# Designing a minibinder for a Pseudomonadota lipoprotein

The target is a lipoprotein from Pseudomonadota.

Target sequence: MDQKNQLILLAEQATEDLFRWSRFVAHTEFLWQDITLVTDADAWQRQWFELEIVNGLALSEWEEDGRPNDWSARWREGYQQEAVELVNELLGLLGATTFQIH

Starting binder: SEEEEEVLKKLVLFLALIVYYKKDRFSNYEDLIEFAIRIVIAILKYRYPKYAKNEEKFIEILKKYAPLIIKYLEEGLTKEEIIEKIEEEL

The two are predicted to dock like this:
Amino acid sequence: MDQKNQLILLAEQATEDLFRWSRFVAHTEFLWQDITLVTDADAWQRQWFELEIVNGLALSEWEEDGRPNDWSARWREGYQQEAVELVNELLGLLGATTFQIH
Amino acid sequence: SEEEEEVLKKLVLFLALIVYYKKDRFSNYEDLIEFAIRIVIAILKYRYPKYAKNEEKFIEILKKYAPLIIKYLEEGLTKEEIIEKIEEEL
């Protein structure tokens, strides 16, 4: 429960700028190894890869722009909408509530 | 180093995936490979800054594997078959 909710909050923040996106993508690469979070590892890895493509494209453009400290306007204009769509699809692969019966 | 070699293997596999998934966005393989290497190198520089000073070495190796990936695409191999073949070469 706490892990899923924490991940959802991180995902919402990740779409706000390139650097949060890049950290989120790195953070989520191997989450499929935890079967209490991700039940379909293959689906997670396929969807995660789409987020990584956006990450690489944006990072490449950011570097060409001279690595500015504030790239928020360009991120919102060119990448944010796709990032939101992709991360929502990724979150849809999270498992249901983990129950513990005593 | 062993860590650097593992990063290299991961980046070569990532190159294969980009080439496979984005091949239809390009009219020729030369442009596709240039695009894919640019993405992989951006990831190297940002995520693995410890090895970013070796950028030219990574580019050379990625360029070495790119024709092999294209060969497998032209042979009609599936994504899974291409990954398996590339892993055998690594």

All structures and binding effects described here are inferred by computation, not observed in experiments.

## Helix 2 and the neighbouring helix 1

Would V7->Y with A42->I strengthen the binder's grip on the target?

Result: Yes, binding is predicted to strengthen. On helix 2, I42 meets the target's L59 and S60 as alanine did, but offers more nonpolar surface. Position 7, on helix 1, makes no lasting contact either way. The pose shifts, bringing binder L13 against target F49 and F14 against target W48. Neither swap can be credited alone, and this mutant becomes the incumbent, the design to beat.

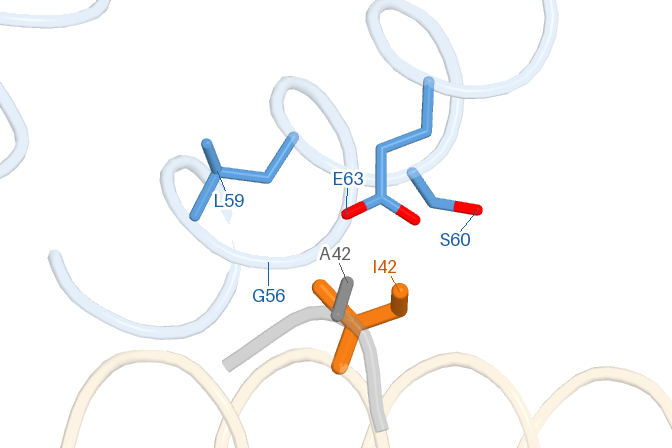
A42->I beside target L59 and S60, with the old side chain gray, the new one orange and target residues blue. These views use one predicted model apiece and draw its polar contacts as dashes; the description keeps to bonds found in a majority of the models.

Is the K22->E, R47->M mutant a stronger binder than the incumbent?

Result: Yes, stronger in the prediction. On helix 2, R47 touched target A26 and formed a salt bridge with E52. Methionine gives up that bridge and lies against V25, A26 and E52, plausibly suiting this partly nonpolar patch. On helix 1, E22 only grazes target L57, where lysine rested. Both swaps carry forward.

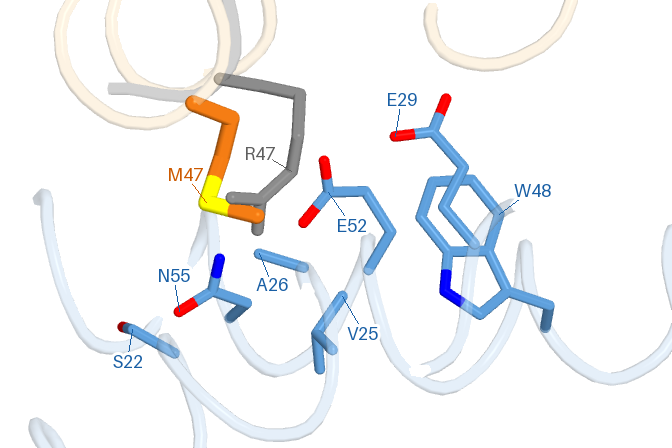
R47->M near target V25, A26 and E52.

Are E6->A, K10->D, L13->M and M47->E, taken together, affinity-enhancing, affinity-reducing or affinity-neutral?

Result: Strongly affinity-reducing, by computation. E47 trades methionine's packing for a negative charge beside target E52. On helix 1, D10 loses lysine's salt bridge with target E29, M13 leaves F49, and position 6 stays out of contact. Adding acids opposite an acidic surface is a likely cause, and the incumbent stays.

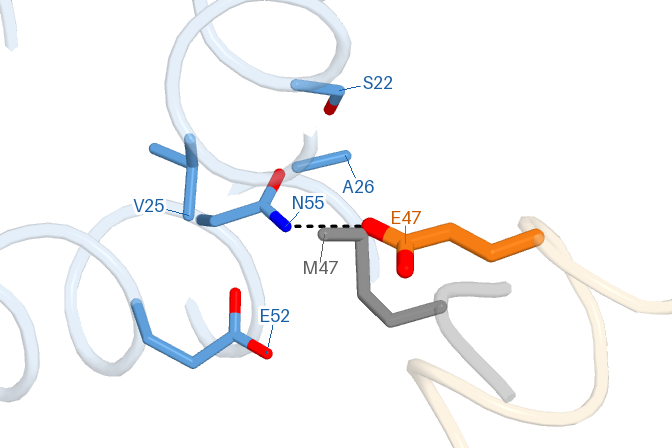
M47->E near target V25, A26 and E52.

Does combining Y7->W, F14->Y, L17->V and I18->V on helix 1 favour binding or disfavour it?

Result: It is predicted to disfavour binding heavily. Y14 gains a hydrogen bond to target E52 but loses phenylalanine's contacts with W48 and I53. V17 still reaches target F49 and I53, whereas V18 only brushes I53, and W7 loses a faint touch on E29 and F30. Thinner nonpolar packing may outweigh the new bond. None of the swaps is kept.

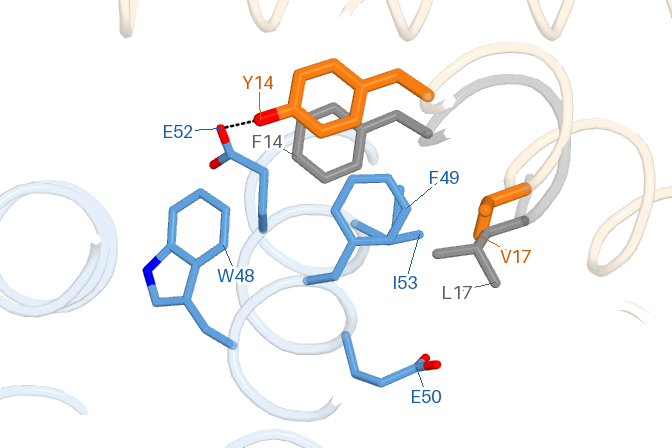
F14->Y and L17->V facing target W48, F49, E52 and I53.

## The face around target L59

Would Y46->M with I83->V tighten the binder's hold?

Result: No, the modelled hold is much weaker. Y46, on helix 2, lay against target L59, W62 and E63 and hydrogen-bonded to E63. Methionine, with neither ring nor hydroxyl, keeps only L59. On helix 4, V83 loses a marginal contact with target R46. Losing the tyrosine seems the likelier cause, and the incumbent stands.

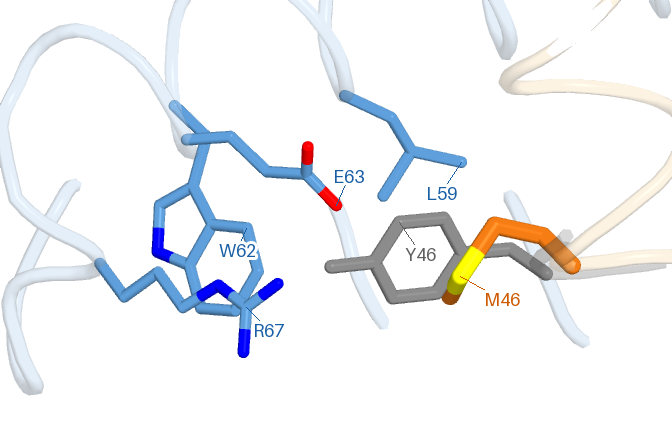
Y46->M near target L59, W62 and E63.

Does the L13->M, I42->F, Y46->R, Y48->N mutant bind more strongly than the incumbent?

Result: No, it is predicted to be far weaker and is dropped. Binder R46 finds a salt bridge with target E52 but abandons W62 and E63, while F42 exchanges target S60 for E63. M13 again leaves target F49, and N48, in the loop after helix 2, loses tyrosine's packing and hydrogen bond with E29. The new charge pair apparently cannot repay these losses.

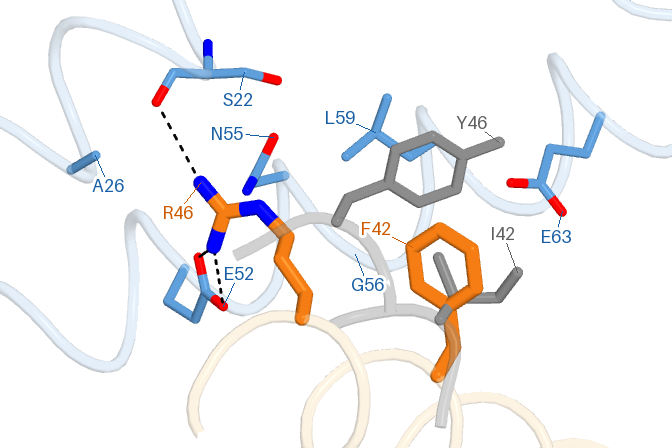
Y46->R and I42->F near target E52, L59 and E63.

How should I18->N with I42->H be categorised: affinity-enhancing, reducing or neutral?

Result: Sharply affinity-reducing, as modelled. I18 rested on target I53, and I42 on L59 and S60. With both made polar, no reliable pose emerges, so new contacts cannot be described. Burying polar groups against nonpolar side chains is probably costly, and both isoleucines remain.

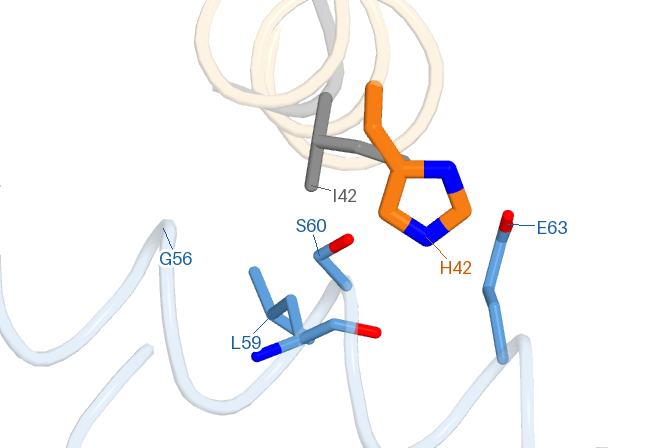
I42->H, laid onto the incumbent's pose, near target L59 and S60.

## Helix 4 and the centre of the interface

Does E80->D favour or disfavour binding?

Result: Neither, the prediction suggests. This helix 4 residue has no persistent target contact as either acid, so shortening it while keeping its charge changes little here. The incumbent keeps E80.

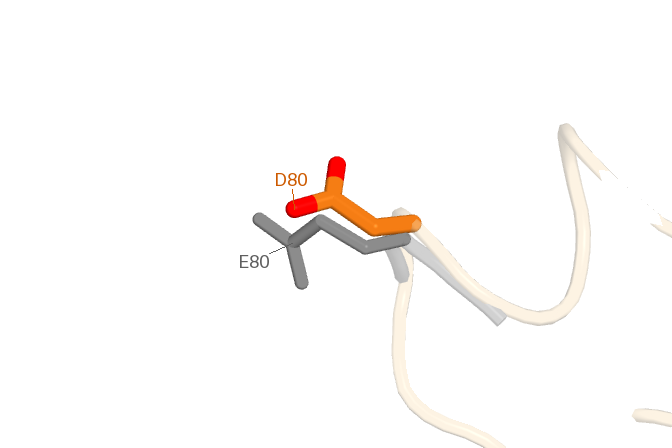
E80->D, with no target residue close enough to be drawn.

Would I43->A improve the binder's grip?

Result: No, the predicted grip weakens greatly. I43, on helix 2, sat against target E52 and G56, whereas alanine only skims E52, N55, G56 and L59. Glycine has no side chain, so G56 probably leaves a hollow that isoleucine fills and alanine cannot. As a lone swap, this shows that position 43 matters, and isoleucine stays.

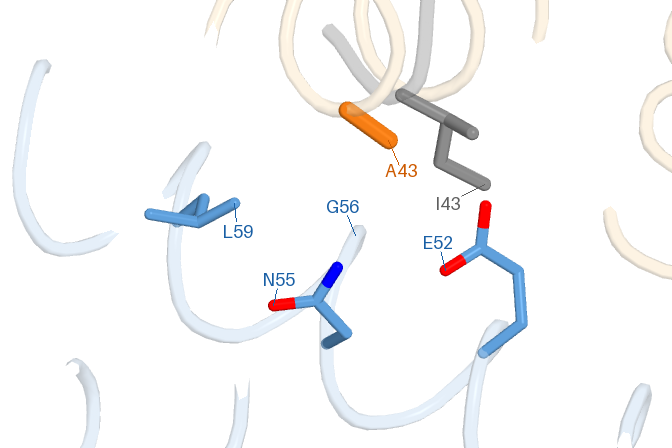
I43->A opposite target E52, N55, G56 and L59.

Is the K10->M, I83->Y mutant a stronger binder than the incumbent?

Result: No, the two are computed to be about equivalent. M10 exchanges the salt bridge with target E29 for contact with F49. Y83 lies against target R46 and F49, where isoleucine hardly reached R46, but binder E87 loses its bridge to that arginine. Added packing may offset the lost charge pairs. The incumbent is unchanged.

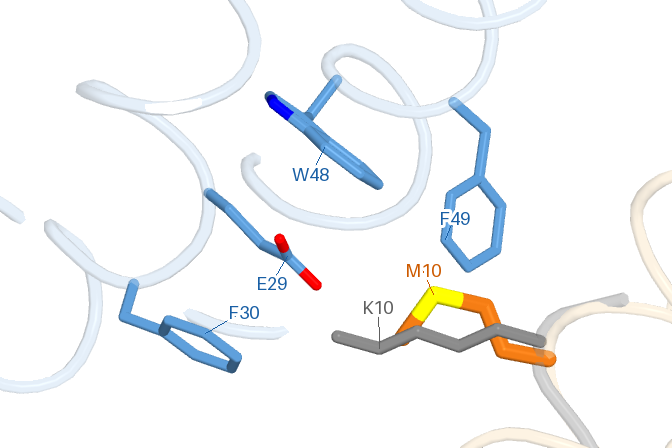
K10->M near target E29 and F49.

Is Y21->W with I42->P affinity-enhancing, affinity-reducing or affinity-neutral?

Result: Markedly affinity-reducing in the model. On helix 1, W21 gives up tyrosine's hydrogen bond to target E50 and settles against Q45, R46 and F49. P42 still touches target L59 and S60, but proline lacks the backbone hydrogen that a helix needs and may distort helix 2. The pose shifts, pulling binder L13 off target F49 and F14 off W48 and I53. Both swaps are discarded.

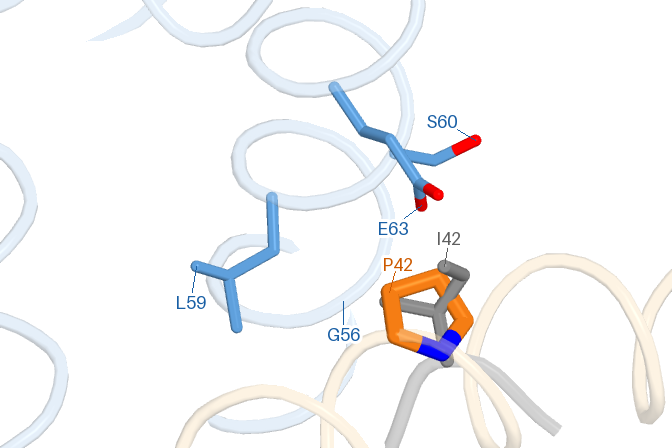
I42->P beside target L59 and S60.

Do F35->H, I43->D, K45->R and I83->L together favour binding or disfavour it?

Result: They disfavour it, according to the prediction. On helix 2, D43 replaces nonpolar packing with a negative charge near target E52, and H35 loses phenylalanine's contact with L57. R45 keeps lysine's charge but not its salt bridge with target E63, while L83 drifts clear of R46. Blame cannot be divided, though D43 looks poorly matched. The incumbent holds.

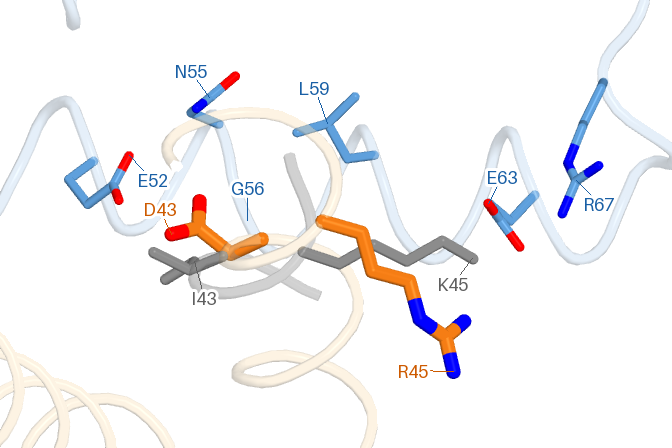
I43->D and K45->R near target E52, G56, E63 and R67.

Would I18->W with F35->V strengthen the binder's hold on the target?

Result: No, binding is expected to be far weaker, and no dependable pose is found. I18 and F35 covered the target's neighbouring I53 and L57. Tryptophan may crowd the first while valine falls short of the second, so staying nonpolar seems insufficient without the right shape. Neither swap is adopted.

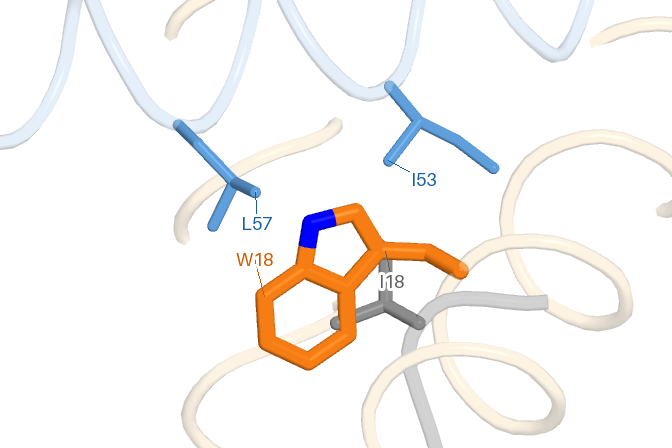
I18->W near target I53 and L57.

Does the I43->K mutant bind better than the incumbent?

Result: No, it is predicted to be much worse, with no trustworthy pose. Lysine might in principle pair with target E52, but it replaces an isoleucine nestled against E52 and G56, where a charge is probably hard to bury. Together with the alanine and aspartate mutants, this suggests a need for nonpolar bulk. I43 is retained.

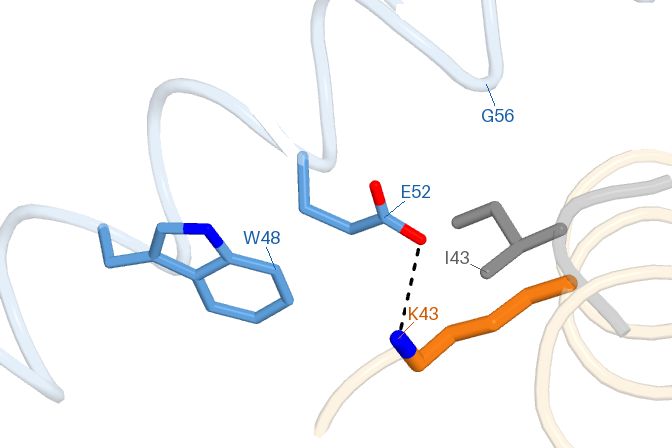
I43->K near target W48, E52 and G56.

## Polar contacts and their neighbours

Which category fits R38->K with I83->V: affinity-enhancing, reducing or neutral?

Result: Affinity-neutral, as computed. On helix 2, K38 forms a salt bridge with target E64, which arginine only grazed, but exposed bridges often add little because water competes for both charges. V83, like isoleucine, just brushes target R46. The incumbent stays, and valine's apparent harmlessness here points further to Y46->M as the earlier culprit.

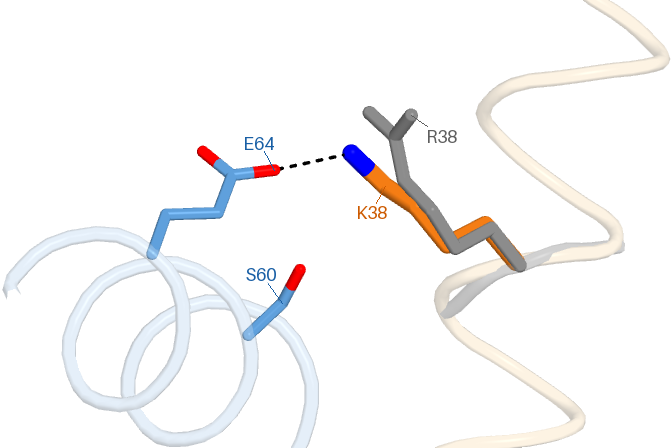
R38->K near target S60 and E64.

Does Y21->K favour binding or disfavour it?

Result: It is predicted to favour binding. Tyrosine leaned on target E50 and hydrogen-bonded to it. Lysine instead lies along the target's I53 and L57 and forms a salt bridge with E82. Its hydrocarbon stem and charged tip seem suited to a nonpolar patch bordered by an acid. This single swap earns the credit and enters the incumbent.

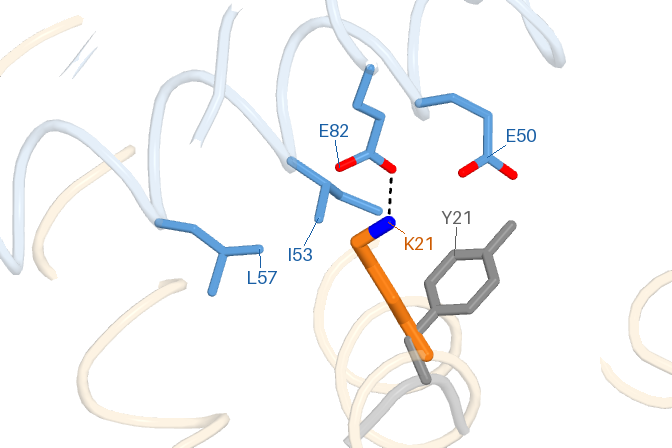
Y21->K among target E50, I53, L57 and E82.

Would F14->I, I33->T, I69->V and E80->D together strengthen the grip?

Result: Yes, the modelled grip is stronger, and all four swaps carry forward. I14 keeps target F49 but gives up W48 and E52. D80 now forms a salt bridge with target R46, binder I83 settles against that arginine, and Y7 meets target F30. Positions 33 (helix 2) and 69 (helix 3) remain out of contact. Since E80->D alone was neutral in an earlier background, the contacts do not single out a cause.

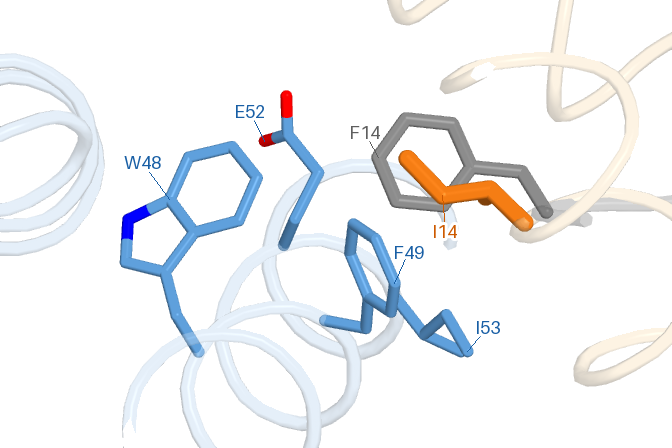
F14->I near target W48, F49, E52 and I53.

Is the E22->D, M47->H, K79->R, D80->R mutant a stronger binder than the incumbent?

Result: No, weaker by prediction. H47 keeps target V25 and A26, loses S22, reaches W48 and hydrogen-bonds to E29 and E52, though burying its polar ring may carry a cost. On helix 4, R79 preserves the salt bridge with target E50, but R80 loses the one with R46. D22 loses a faint contact with target L57. The reversed charge at 80 could be responsible, and the incumbent stays.

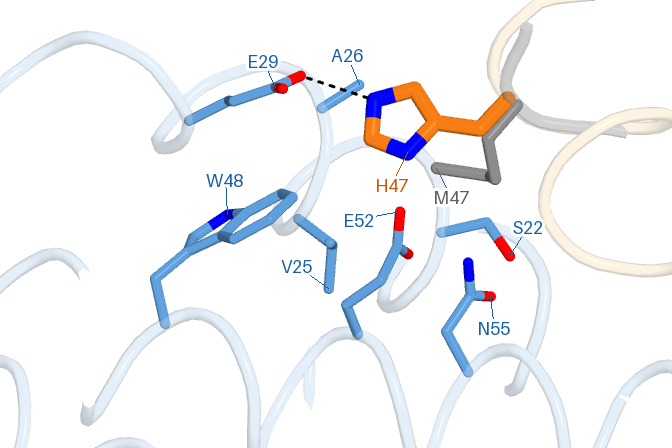
M47->H among target V25, A26, E29, W48 and E52.

## What the target wants from a binder

The best design carries V7->Y, F14->I, Y21->K, K22->E, I33->T, A42->I, R47->M, I69->V and E80->D. It is predicted to bind far better than the starting binder, with a confidently modelled interface.

Final binder: SEEEEEYLKKLVLILALIVYKEKDRFSNYEDLTEFAIRIVIIILKYMYPKYAKNEEKFIEILKKYAPLVIKYLEEGLTKDEIIEKIEEEL

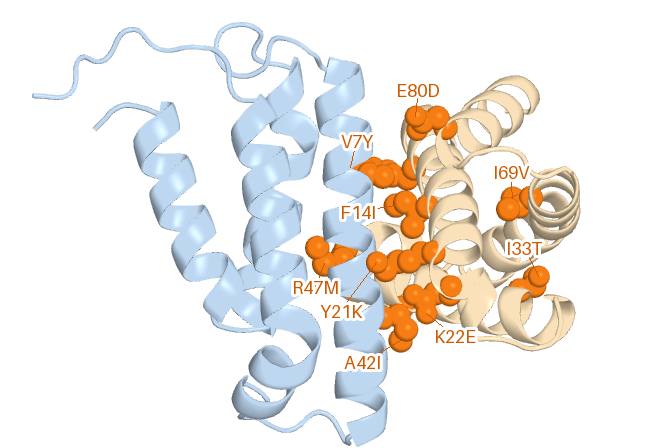
The final complex, with the target pale blue, the binder pale orange and side chains that differ from the start as orange spheres.

The predictions favour a nonpolar core. On helix 1, binder L13, I14, L17 and I18 cover target F49 and I53. On helix 2, F35, I39, I42 and I43 cover target G56, L57, L59 and S60. Isoleucine at 43 has the clearest support, from single swaps. Evidence from combined swaps also favours tyrosine at 46, against target L59, W62 and E63, and methionine at 47, against S22, V25 and A26.

Around that core, they favour long lysines facing the target's acids, above all binder K21 reaching target E82. The final model also pairs binder K10, K45 and K79 with target E29, E63 and E50, and binder D80 and E87 with target R46, though the worth of each bridge is uncertain.

The predictions argue against shrinking or charging position 43, placing acids beside target E52, putting proline at 42, and making core residues polar or very different in size. An extra hydrogen bond or salt bridge seldom appears to compensate for lost packing.